User: The target is a phasin domain-containing protein from Pseudomonadota.

Target sequence: MEIIMSKSTTQFDKIMKDSQSFGTQYSDAYTKSGEIFKKGMEDMVSTMVSLTKDSAAKRSEFVKQVMSSKTPNEFAEMQSKIAKESFDDFMKGANKISEIGVKILTESSEPVSKEVQKSMQKAKKSMAA

Starting minibinder: MLYDMMKEAAILVGLGDREGAREALREIERYVAEHPPDDEEDEEARLLLPAFKAAVERVLANN

The two are predicted to dock like this:
């Protein structure tokens, strides 16, 4: 299966082509990156499910509060409170998912980035002579 | 398939290859638009895609 797309950047694509004689090092790094990525995505799904369950429970509680309203002013006040709390909860959830996403990008790319850095350091040493 | 494409985009982001990462995202969107979900893994990946794209853009904007 072709994992590296033909439209990949010149730097990554070039390193992979020039490193075919080191294929096992990059293959191991790529496999490790895939494992980290998959686990991270599973964690993100679990978090999204949890946030959805929490939102559903809060929505049920909001309905009970609205149903207990006795006057138009009480109804309007509850709707305003619910809207504000819903917006705040959405923003919290979105930020949490975004933070998990950034962590996944960083951690899953690290094995390949380390191998690329080794290759570049080796080239620098050759040039310093 | 979709997870592998997303993984490749993540690697390009980690390497600092902004143009490659954006191209990988475009290929992912083309794939999703042209193919219905194949299995539960693909459905799961599609659920995550908006958050994944947002994370990529957040990292590229900071760099």
């Amino acid at each position: 299966m072709e994992i590296i797309m033909s439209k990949s950047t010149t730097q990554f694509d070039k390193i992979m082509k020039d490193s075919q004689s080191f294929g096992t090092q990059y293959s191991d790094a790529y496999t490790k990156s895939g494992e980290i990525f998959k686990k991270g995505m599973e964690d993100m799904v679990s978090t999204m499910v949890s946030l959805t369950k929490d939102s559903a429970a809060k929505r049920s509680e909001f309905v009970k509060q609205v149903m207990s309203s006795k006057t138009p002013n009480e109804f309007a006040e509850m709707q305003s409170k619910i809207a504000k709390e819903s917006f705040d909860d959405f923003m919290k959830g979105a930020n949490k998912i975004s933070e998990i996403g950034v962590k996944i990008l960083t951690e899953s790319s690290e094995p390949v980035s380390k191998e690329v850095q080794k290759s570049m350091q080796k080239a620098k040493k050759s040039m310093a002579a | 398939m979709l997870y592998d494409m997303m993984k490749e985009a993540a690697i390009l982001v980690g390497l600092g290859d902004r143009e490659g990462a954006r191209e990988a995202l475009r290929e992912i969107e083309r794939y999703v638009a042209e193919h219905p979900p194949d299995d539960e893994e693909d459905e799961e990946a599609r659920l995550l895609l908006p958050a994944f794209k947002a994370a990529v853009e957040r990292v590229l904007a900071n760099n």

Reply: All structures and binding effects discussed here are predicted by computation, not measured in a laboratory.

User: What does A24S do? In the binder's second helix, A24 only grazes the target's M5.

Reply: The mutant is about level with the starting design by the score. Serine makes no lasting contact with the target, and the alanine probably had little to contribute. The starting design remains the parent.

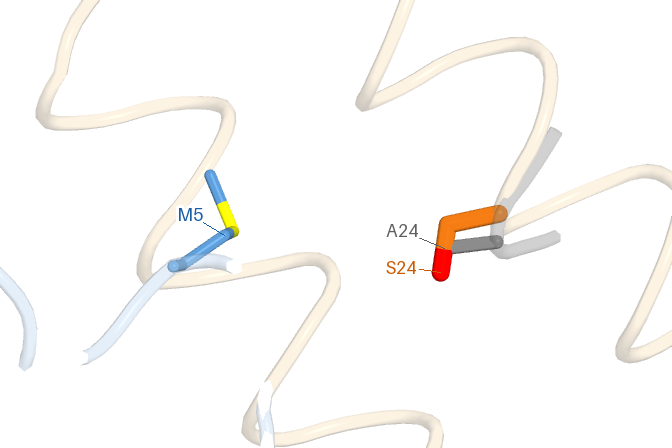
A24S near the target's M5, with the old side chain gray, the new one orange and target residues blue. Dashes in these pictures mark polar contacts in a single prediction; the discussion ignores those that don't recur across predictions.

User: How about E8W+A55K? E8, in the first helix, brushes the target's Y30, while A55, in the third, rests against its G101 and V102.

Reply: This mutant underperforms badly in silico and is dropped. It has no reliably predicted placement on the target. Lysine may be too long and charged for a close nonpolar contact, but the bulky tryptophan could also be responsible.

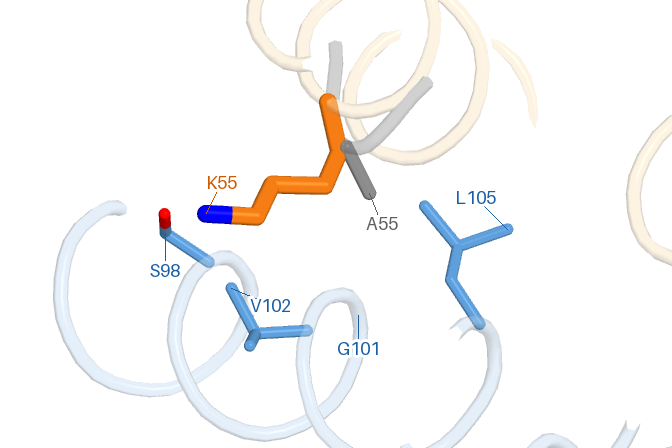
A55K with the target's S98, G101, V102 and L105.

User: And L48P? This third-helix leucine lies against the target's M41, M44, V45 and M48.

Reply: It comes out ahead in the prediction and becomes the parent. Proline keeps the target's M41, M44 and V45 but no longer reaches M48, and the binder's A55 loses touch with the target's V102. The contacts do not explain the gain. Proline often bends a helix, so a change in local shape may suit this surface.

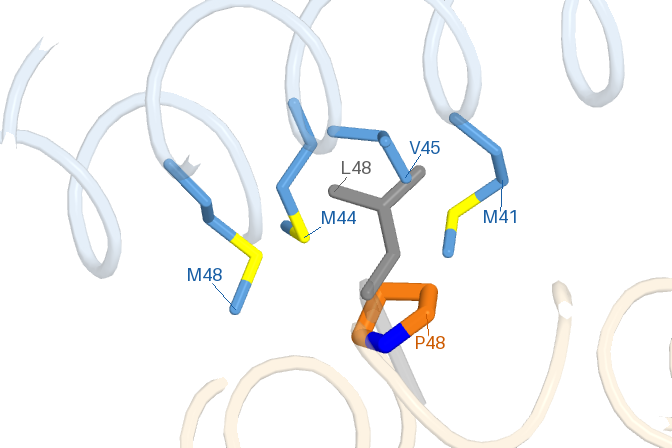
L48P with the target's M41, M44, V45 and M48.

User: What happens with I11K+E41Q? I11, in the first helix, touches the target's Y30 and V112. E41, in the third, now has only a glancing contact with its K38.

Reply: The pair is far inferior by the score, with no dependable binding arrangement, so the parent stays. Putting a charge between aromatic and aliphatic side chains seems the likelier cost, although neither mutation is tested alone.

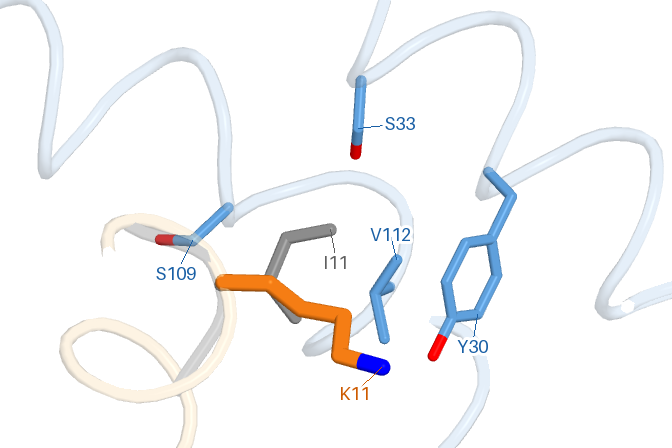
I11K overlaid on the parent's pose, with the target's Y30, S33, S109 and V112.

User: Take A10L+L15A, both in the first helix. A10 sits against the target's F37, and L15 meets its V112, S113 and V116.

Reply: The mutant falls far behind in the prediction and is not kept. Its position on the target is uncertain. Leucine may crowd the space beside the target's F37, while alanine would give up much of L15's hydrophobic surface. Either could account for the result.

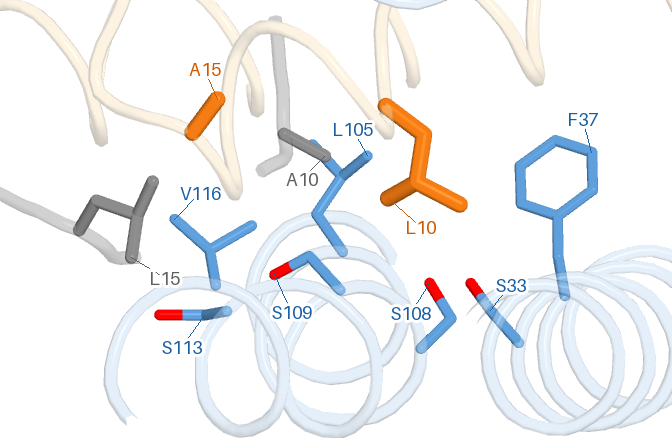
A10L+L15A with target residues including F37, L105, S113 and V116.

User: What about M6R+R58A? M6, in the first helix, contacts the target's F37. R58, in the third, hydrogen-bonds to its S98 and leans on V102.

Reply: In silico, this underperforms the parent by a wide margin and is discarded. No trustworthy complex emerges. Arginine at position 6 brings charge to a hydrophobic patch, and alanine at 58 cannot make the side-chain hydrogen bond. This mutant alone cannot separate those effects.

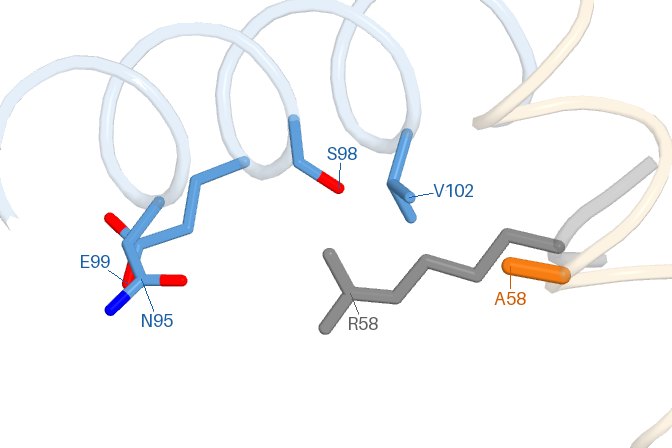
R58A with the target's N95, S98, E99 and V102.

User: How does D4W+A10P fare? Both are in the first helix, where D4 has no persistent target contact and A10 touches the target's F37.

Reply: By the score it is greatly inferior, and the parent is unchanged. The prediction cannot place it with confidence. Proline could distort the helix just where it meets the target, though an effect of the tryptophan cannot be excluded.

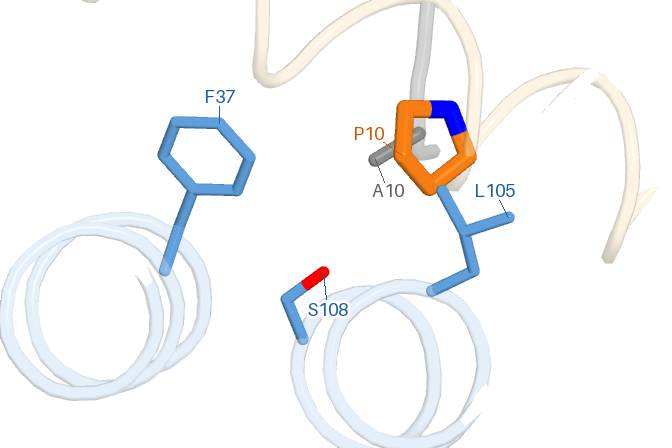
A10P overlaid on the parent's pose, with the target's F37, L105 and S108.

User: And A10R alone, replacing that same alanine beside the target's F37?

Reply: It comes out far behind in the prediction, again without a credible docking position, and is dropped. Here a single mutation is responsible. Together with the leucine and proline mutants, it suggests that position 10 needs a small residue that keeps the helix regular.

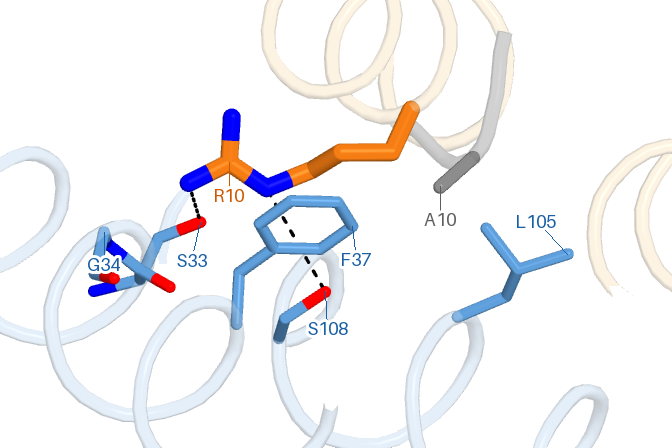
A10R with the target's S33, G34, F37, L105 and S108.

User: What does K7Q do? This first-helix lysine lies along the target's G34 and F37.

Reply: The mutant outperforms the parent in silico and takes its place. Glutamine retains those contacts, rests against the target's Y30, and hydrogen-bonds to both the Y30 backbone and S33. Its neutral amide can donate and accept hydrogen bonds, which probably suits this partly polar spot better than lysine's charge.

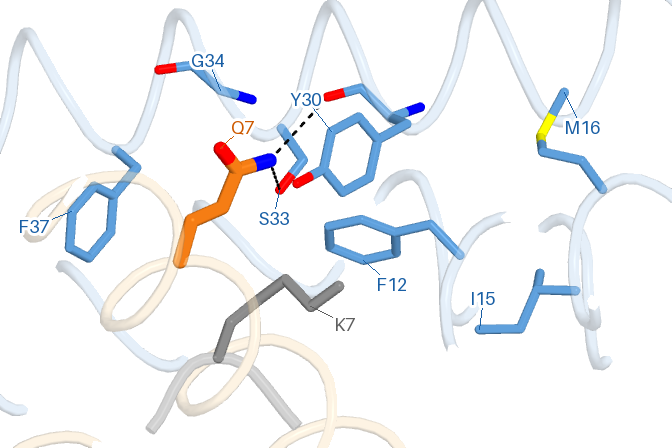
K7Q with target residues including Y30, S33, G34 and F37.

User: How about R58E? The arginine still hydrogen-bonds to the target's S98 and touches its V102.

Reply: The two are roughly tied in the prediction, so R58 stays. Glutamate also bonds to the target's S98, but loses V102. Since reversing the charge matters so little, this position does not seem to need a positive residue.

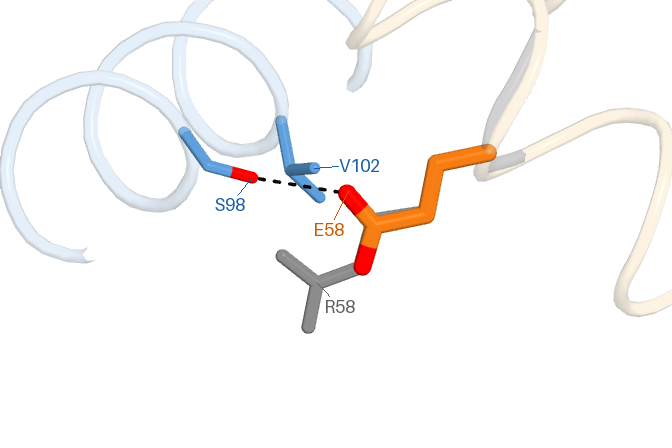
R58E with the target's S98 and V102, the parent overlaid on the mutant's pose.

User: And H35Y? H35 is in a binder loop and has no regular contact with the target.

Reply: There is little difference by the score, and the mutation is not adopted. Tyrosine does not engage the target either, so its larger ring apparently adds nothing to the interface.

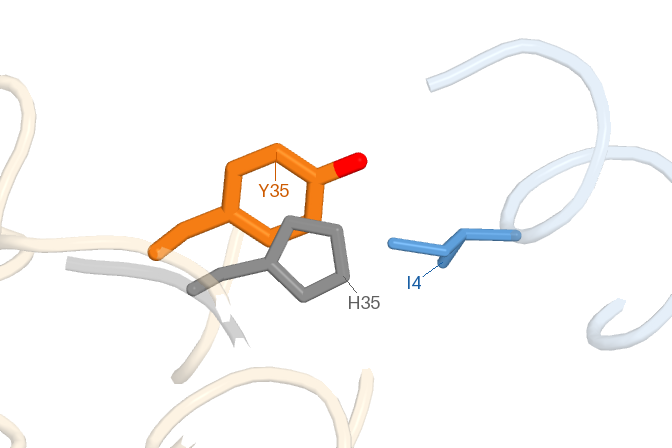
H35Y with the target's I4.

User: What about E8R+A55V? In this parent, E8 touches the target's F12 and A55 touches its G101.

Reply: This mutant is superior by the score and becomes the parent. R8 keeps the target's F12 and forms a salt bridge with its D13, while V55 covers its G101, V102 and L105. Elsewhere, the binder's Y3 loses the target's F37, and the binder's A51 loses the target's M44. Charge pairing and fuller hydrophobic packing are both plausible reasons, but neither mutation can be credited alone.

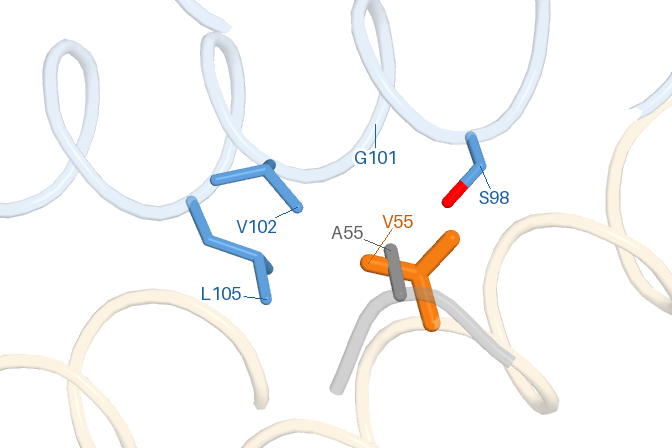
A55V with the target's S98, G101, V102 and L105.

User: What happens with L47Y? L47, in the third helix, contacts the target's M48.

Reply: It performs about as well as the parent in silico and is not carried forward. Tyrosine reaches the target's V45 as well as M48, and the binder's Y3 regains the target's F37. However, the binder's L15 and P48 lose the target's V116 and M44, respectively. The gains and losses may cancel.

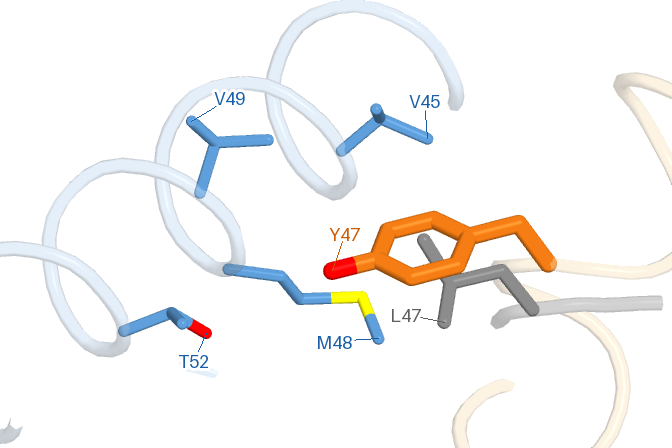
L47Y with the target's V45, M48, V49 and T52.

User: And E43R? This third-helix glutamate makes no sustained target contact.

Reply: The prediction puts it about even with the parent, which stays. Arginine finds no partner on the target either, which probably explains why the charge matters little.

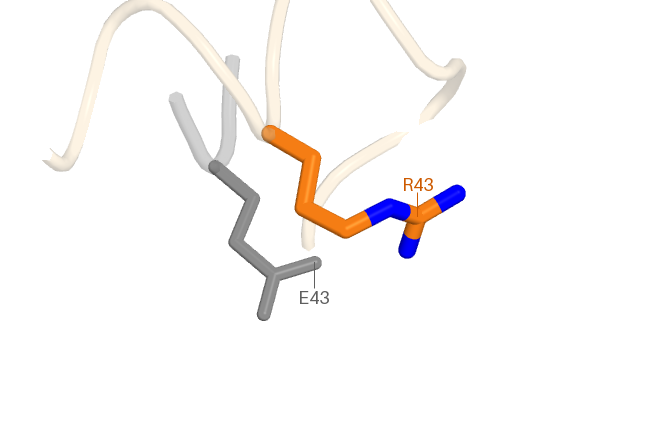
E43R, with no target residue near enough to be drawn.

User: How does D42E+L47Y do? D42, also in the third helix, has no stable target contact, and L47 touches the target's M48.

Reply: By the score, it is much the same as the parent, and neither mutation is kept. E42 stays out of the interface. Y47 again adds the target's V45, and the binder's Y3 recovers the target's F37, while the binder's P48 and V55 lose the target's M44 and L105, respectively. The larger ring seems to redistribute packing without improving it.

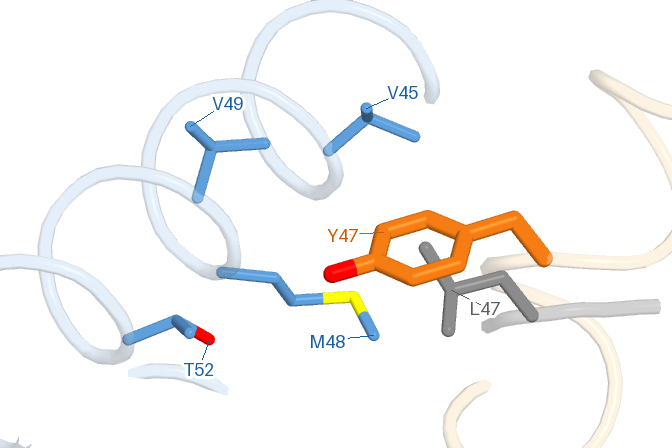
L47Y in the double mutant, with the target's V45, M48, V49 and T52.

User: What about E57L+R58G, in the third helix? E57 has no consistent target contact, and R58 hydrogen-bonds to the target's S98.

Reply: It comes out roughly level in the prediction, so the parent stands. Neither new residue holds a target contact, though the binder's Y3 picks up the target's F37. The bond to S98 appears dispensable here. That points to M6R as the likelier problem in M6R+R58A, although that mutant had a different parent.

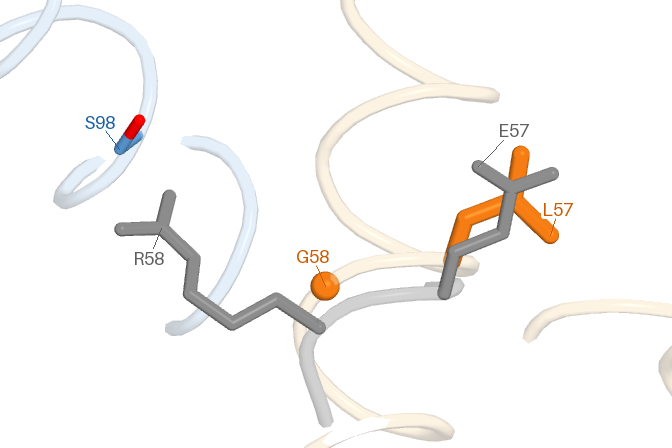
E57L+R58G with the target's S98.

User: And Q7Y+V55A? Q7 hydrogen-bonds to the target's S33 and Y30 backbone, and touches its Y30, G34 and F37. V55 covers its G101, V102 and L105.

Reply: The mutant underperforms in silico and is not kept. Y7 lies against the target's Y30, S33, G34 and F37 and bonds to the Y30 and G34 backbone, but the S33 hydrogen bond is gone. A55 no longer reaches the target's L105.

Other contacts shift too. The binder's I11, A51 and V59 gain the target's S109, M44 and V102, respectively, while its M6, A10 and I11 lose the target's M41, L105 and Y30. Tyrosine may displace the first helix, and alanine may leave the third less well packed, but their effects are not separated.

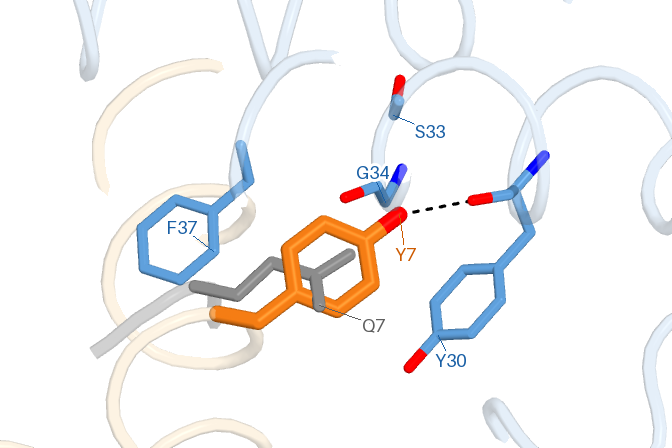
Q7Y with the target's Y30, S33, G34 and F37.

User: Which design is best overall, and what does this target want from a binder?

Reply: The best carries K7Q+E8R+L48P+A55V. It is far superior to the starting design by the score, and its interface is predicted with confidence.

Final sequence: MLYDMMQRAAILVGLGDREGAREALREIERYVAEHPPDDEEDEEARLPLPAFKAVVERVLANN

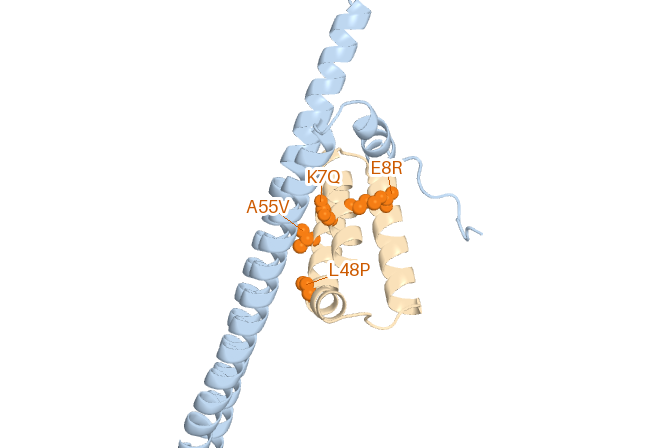
The final complex, with the target pale blue, the binder pale orange and side chains that differ from the start as orange spheres.

The predictions favor a largely hydrophobic face formed by the binder's first and third helices. Binder residues Y3, M6, A10 and F52 cover the target's F37 and M41 region, while I11, L12 and L15 extend across its F12, Y30, V112 and V116. The binder's F52, V55, V56 and V59 gather around the target's L105, and L47 and P48 meet its stretch from M41 to M48. Several of these positions are never mutated, so their roles rest on modelled contacts alone.

The clearest preferences are alanine over arginine at binder position 10, proline over leucine at 48, and a neutral, hydrogen-bonding glutamine at 7. Arginine at 8, facing the target's D13, and a compact hydrophobic valine at 55 are favored as a pair. Positions 24, 35, 42, 43, 47, 57 and 58 tolerate the changes seen in the level mutants without a predicted gain.

The predictions argue against bulk or charge at binder position 10. Less firmly, because the evidence comes from paired mutations, they also disfavor proline there, charged residues at 6, 11 or 55, and shortening the hydrophobic side chain at 15.